Binder substitutions against RNA polymerase subunit sigma-70

Target, bacterial RNA polymerase subunit sigma-70: MTTLDPPRDLKMKMQALEMEAERTILEQLRAGNYEAFEQIYDRYSPKLTGNLVRLLKDRDLAAECLQEIFVRLWEHRGSIDPEKSIKAYLFRISENMVYDIFRKVARDEKMRAHFISFTTEAYDHIEKALFDQEGRQLLHEAIDKLPPQRKRVYSMCKLEEKSYKEVADLLGISQAAVNDHVTKANAFLKDYFSSHPSLPVLILASLLYNSLS

Starting binder: SAARRREVQRLLDELVDIVDDDVGMFLVYVALFARGMPADELDELIDILAQLVDVTERTGDAERLRELYRRLHNLVVSHVENNPEPFEEAPD

Predicted structure:
């Protein structure tokens, strides 16, 4: 996991650039460009493989499904609409293959329990990711309440991972002053989050690992 | 109904492009269960998915998204627990 997710505006711009580049690749794929096909395969095959293996519990069957997905993509490349989602298309092929497998065994109580377990694991991962996002957002909001110089020092030290010496040099203050700002910022954040008791788990998830150090 | 299932698929296709890939794979497998949902469950699913599109695109509000994904998870689990053939298409 990266240290912090980018700000929402930057994430939206990165997604738009990725979608535009993908349109170009899809136009090339529709025209029969094998390198474009390889790019789509490289981007999506790990994602499809991981999910197929977990869902099917059979690496050989998952591999057969993956191969068929991309054979179908190549065979129908002339019908690709570059303005439509290739990801949704590939995922739908995957869903149809899984559907055909599972409806043959859907009456099996073990398979029904497996479906619930798989969807619950996926939901738990989503909820954890959203919890972590909330914690990071709340941390940034708390940092924004620091006095301007202290906010700058703390952000440079903790978010940009600059040394105390480097920050002191950049800001024209002593290393002792940098340390004092960081110490007081930490005290403020500890007090701030102590007064918001619904946040302690979120704070631990956001602060404990390298994403904040 | 076929119209409701078509709307579910349209919303899922839109969502797959605006969410993280792990979330998109989960949503694709929601489509497996939607095939067997009766009209009232499909109406709830459409409401959830439409709000997921709206919140994801407009604000990304994590609290609101967590509630919507919880509703989705509960709907799918309830459908599977209460239906011995959860993938078989429901009558109109």

All structures and binding effects here are computed, and only experiments could confirm them.

1. What does L32I+F87L do to the starting binder, our working design? Binder L32, in helix 2, touches target E95 and Y99, while loop residue F87 lies against target Y99, F102, A106 and F115. Result: the mutant is predicted to impair binding and is set aside. I32 meets target V98 and Y99, L87 keeps only Y99 and F115, and binder E85 loses its salt bridge to target R107. Looser loop packing may be responsible, but the substitutions are not separated here.

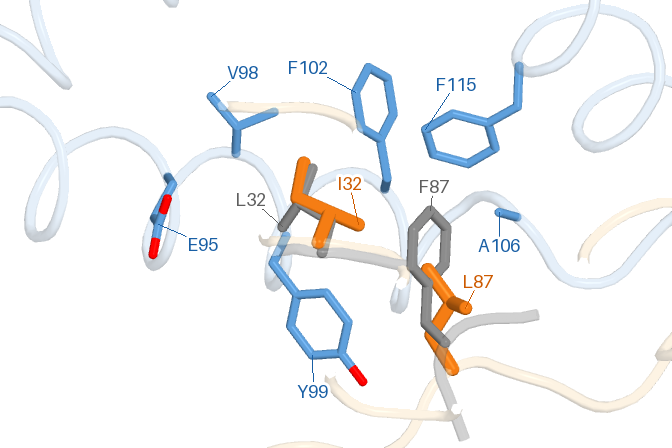
L32I+F87L near target E95, Y99, F102 and F115, with old side chains gray, new ones orange and target residues blue. The close-ups each come from a single predicted structure, whose polar contacts are dashed; only those that persist from model to model count as bonds in the text.

2. How does D20T+F87Y fare? Binder loop residue D20 has no lasting target contact, and F87, beside target Y99, F102, A106 and F115, gains a hydroxyl. Result: this pair is predicted to impair binding and is dropped. T20 makes no lasting contact either, and Y87 retains only target F102 and F115. The hydroxyl may suit this largely nonpolar patch poorly, though D20T could contribute.

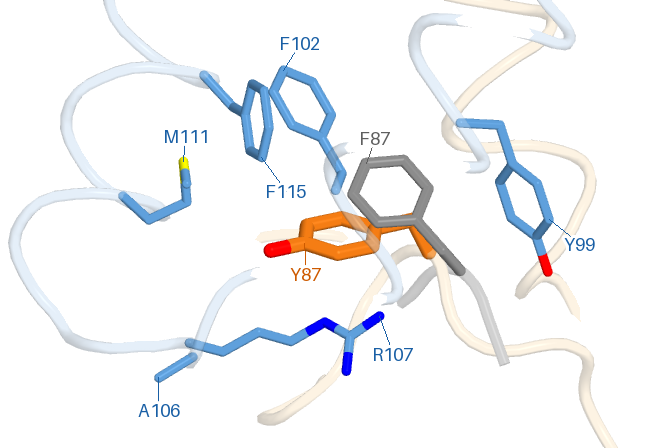
F87Y with target Y99, F102, A106 and F115.

3. What follows from R35P+E85P, both in binder loops? R35 forms a salt bridge with target E95, hydrogen-bonds to N96 and touches Y99; E85 pairs with target R107. Result: the prolines are predicted to impair binding severely and are rejected. Neither holds a target contact. Proline restricts the backbone and lacks an amide hydrogen, so distorted loops may matter more than the missing charges.

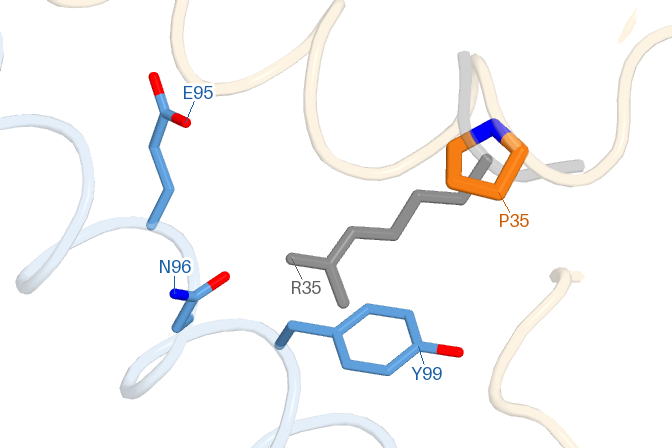
R35P with target E95, N96 and Y99.

4. What about D17N+F33K? Binder D17, in helix 1, hydrogen-bonds to target S85, and F33, in helix 2, rests on target F115. Result: the mutant is predicted to impair binding greatly and is discarded. It cannot be placed reliably on the target, so its contacts are unknown. Putting a charge against a hydrophobic surface is a plausible cause, but D17N cannot be excluded.

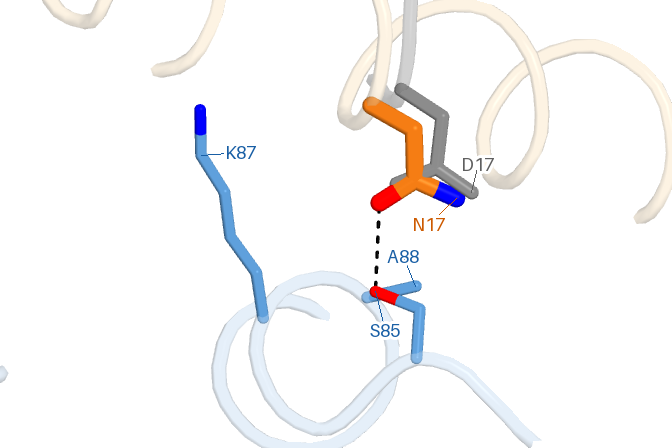
D17N with target S85, K87 and A88.

5. What does F87L do alone, replacing the binder ring that meets target Y99, F102, A106 and F115? Result: it is predicted to impair binding, so F87 stays. L87 touches only target Y99, adding a backbone hydrogen bond there. In this working design, the ring probably helps seat the loop. F87L could thus account for the first mutant, leaving the effect of L32I unresolved.

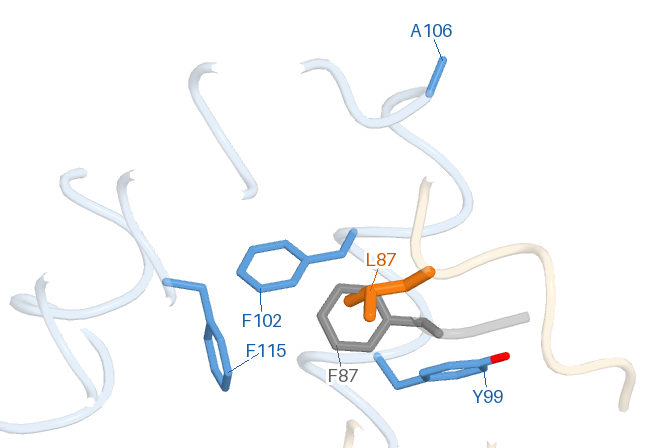
F87L with target Y99, F102, A106 and F115.

6. How does M25F+R70E compare? Binder M25, in helix 2, contacts target L48, N51 and F91; R70, in helix 4, leans on target Y123. Result: predicted binding is about the same, and the working design stands. F25 keeps target N51 but trades its other partners for R54, L55 and A122, while E70 still touches Y123. Gains and losses may simply balance.

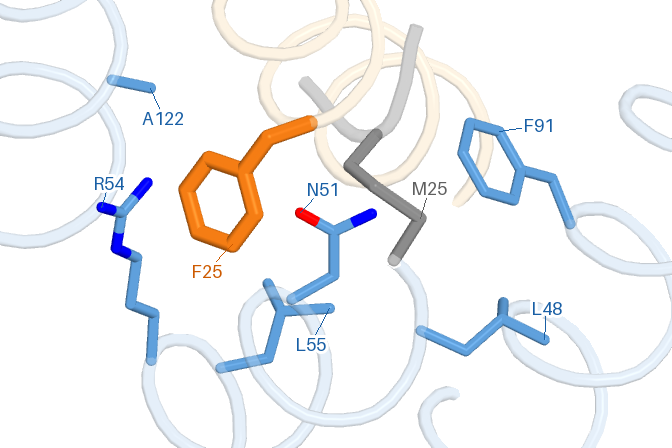
M25F with target L48, N51, R54, L55, F91 and A122.

7. What would you expect of Y29F+E63R? Binder Y29, in helix 2, touches target L55, V98 and F118 and hydrogen-bonds to S94; E63, in helix 4, sits near target E134. Result: the pair is predicted to improve binding and becomes the working design. F29 keeps target L55 but loses the hydrogen bond, R63 lies against target E134, and binder G60 and A62 gain backbone hydrogen bonds to target Q137. Relief of repulsion between the glutamates may help, as may a less polar residue 29; neither is tested alone.

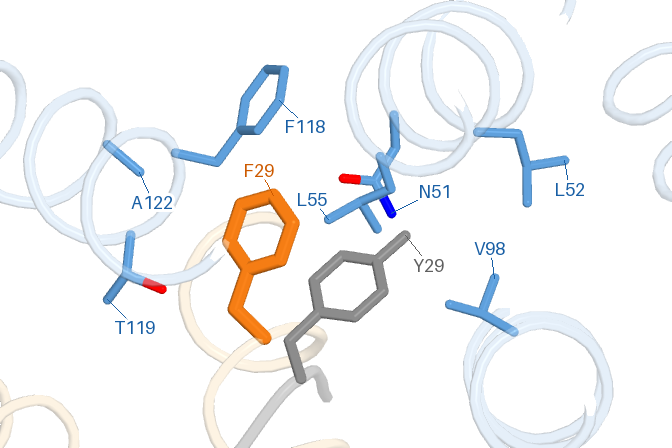
Y29F with target L55, V98, F118 and T119.

8. Where does F33H+P84W lead? Binder F33 contacts target F115, and loop residue P84 only grazes target A106, R107 and R112. Result: modelled binding hardly moves, and neither substitution is kept. H33 still meets target F115, and W84 reaches R112 and F115, but binder E85 loses its salt bridge to target R107. The loop seems to exchange one hold for another.

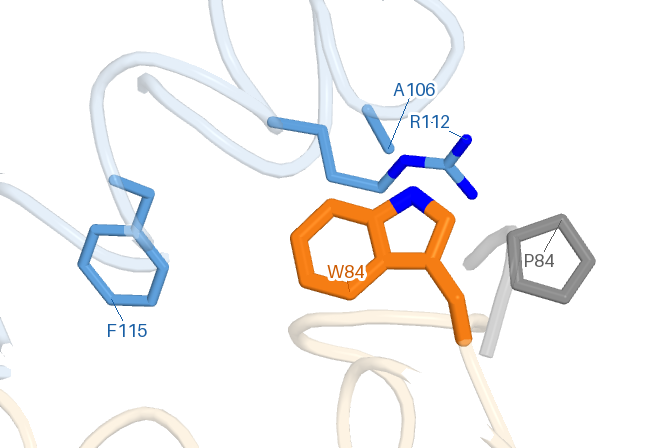
P84W with target A106, R112 and F115.

9. What happens with Q9R+H73L? Binder Q9, in helix 1, touches target R92; H73, in helix 4, lies against target T119, T120 and Y123 and hydrogen-bonds to T120. Result: together they are predicted to impair binding and are left behind. R9 forms a salt bridge with target E95, while L73 keeps T119 and Y123 but loses T120. Leucine cannot replace histidine's hydrogen bond, a likely cost, although Q9R may share the blame.

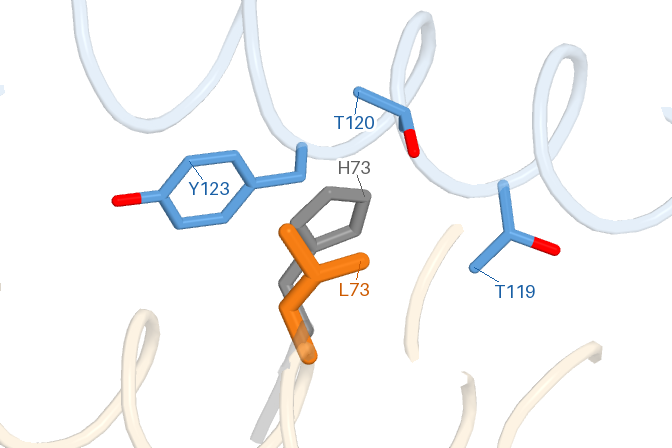
H73L with target T119, T120 and Y123.

10. What is the effect of L32V, now that binder L32 contacts target E95, V98, Y99 and F102? Result: valine is predicted to improve binding and joins the working design. V32 keeps all those partners but F102, which binder F29 now reaches. Binder V28 also gains target V98, and binder L12 gains target F91. A shorter side chain may let its neighbors settle closer to the target helix.

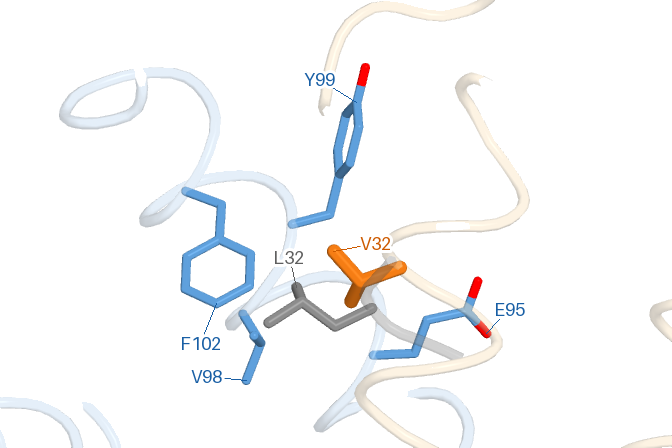
L32V with target E95, V98, Y99 and F102.

11. How about V19E, at a binder loop residue that makes a backbone hydrogen bond to target K87? Result: predicted binding is essentially unchanged, so V19 remains. E19 only brushes K87, and binder R70 picks up target Y123. No salt bridge forms, suggesting that a nearby opposite charge offers little without suitable geometry.

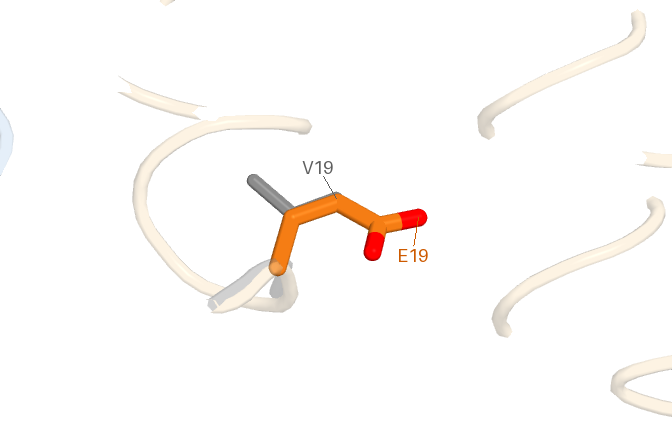
V19E, with no target residue near enough to draw.

12. What does E85K+F87S bring? Binder E85 pairs with target R107, while F87 touches target F102 and A106 and makes a backbone hydrogen bond to Y99. Result: computed binding stays about level, and the mutant is not adopted. K85 has no lasting contact, and S87 keeps only the backbone bond. The contacts do not readily explain this tolerance; perhaps the working design now depends less on this loop than the starting binder does.

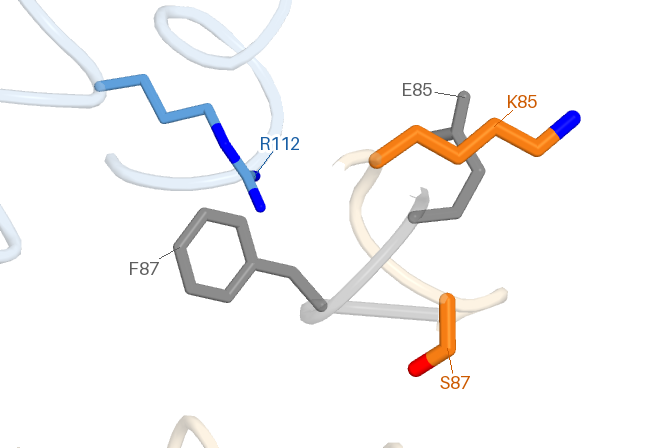
E85K+F87S near target R112, with the old binder overlaid on the new pose.

13. What comes of G24F+F29M, both in binder helix 2? G24 scarcely reaches target F91, and F29 contacts target L55, F102, F118 and T119. Result: this mutant is predicted to improve binding, and both substitutions are carried forward. F24 nestles among target L48, L90, F91 and S94, M29 exchanges F102 for F115, and binder F33 gains target F115 and I116. The new ring probably fills vacant hydrophobic space, and flexible methionine may ease the fit, but their shares are unknown.

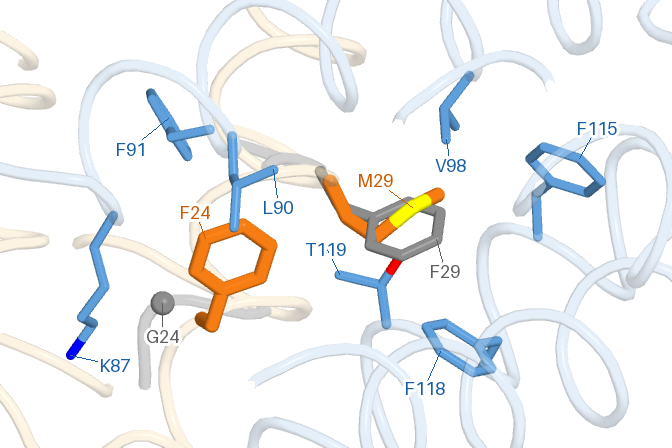
G24F+F29M with target L90, F91, F115, F118 and T119.

14. How does V16I+E85G turn out? Binder V16, in helix 1, touches target K87, A88 and F91, with a backbone hydrogen bond to K87; E85 pairs with target R107. Result: little change in binding is predicted, and the working design is retained. I16 preserves valine's contacts, while G85 gives up the salt bridge and, like binder N83, gains a backbone hydrogen bond to target R112. The extra carbon appears tolerated and the bridge replaceable.

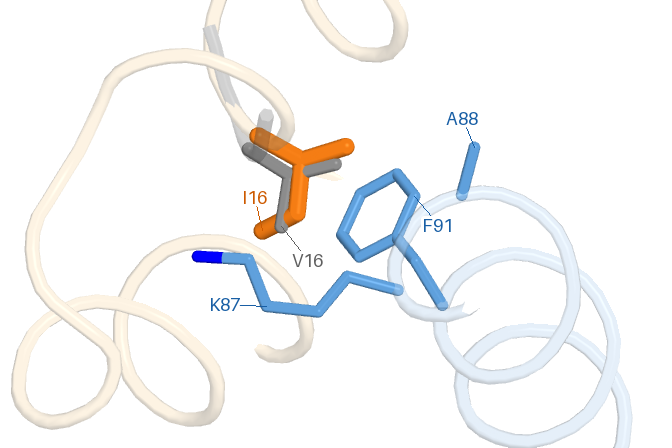
V16I with target K87, A88 and F91.

15. What does the charge reversal R35E do? Binder R35 still bridges to target E95, hydrogen-bonds to N96 and touches Y99. Result: predicted binding is much the same, and R35 is kept. E35 retains target Y99 but loses both polar interactions and sits near the like charge of E95, to which binder Q9 now hydrogen-bonds. Water may screen the repulsion. This tolerance suggests that the prolines' earlier cost involves more than lost salt bridges.

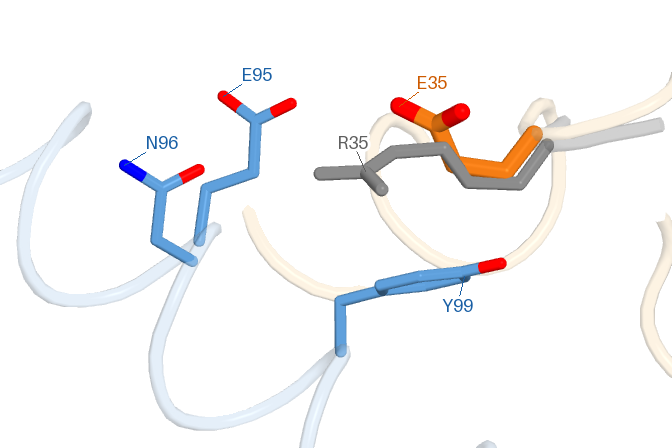
R35E with target E95, N96 and Y99.

The best design of the series carries G24F+Y29M+L32V+E63R and is predicted to bind far better than the start, with a confidently modelled interface.

Final binder: SAARRREVQRLLDELVDIVDDDVFMFLVMVAVFARGMPADELDELIDILAQLVDVTERTGDARRLRELYRRLHNLVVSHVENNPEPFEEAPD

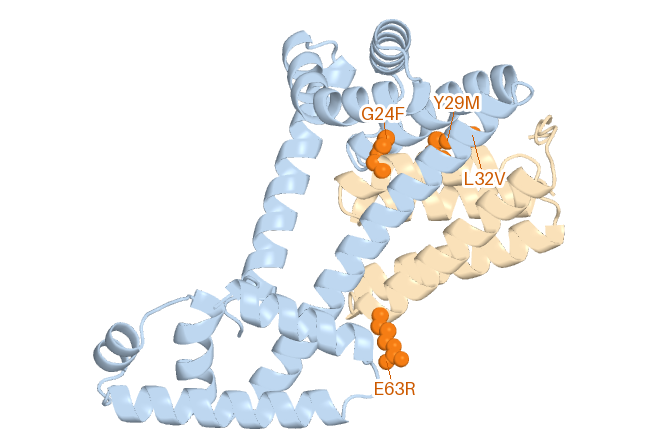
The final complex, with the target pale blue, the binder pale orange and the side chains of G24F+Y29M+L32V+E63R as orange spheres.

What does this target want from a binder? The predictions favor a hydrophobic face on binder helix 2, sized position by position: a large ring at 24 against target L48, L90 and F91, a nonpolar side chain at 29 against L55 and F118, and compact valine at 32 against V98 and Y99. Of these, only the valine is tested alone. Binder F26, V28 and F33 extend that face.

On the flanks, binder V16 and D17 meet target F91 and S85, respectively, while L65 and Y69 cover target L130. Paired substitutions suggest keeping a hydrogen-bonding residue at binder 73 for target T120, and choosing arginine over glutamate at 63 near target E134.

The predictions argue against prolines at binder 35 and 85 together, and against lysine at 33, at least alongside D17N. The salt bridges of binder R35 and E85 each appear dispensable, and the value of F87 seems to depend on the rest of the design.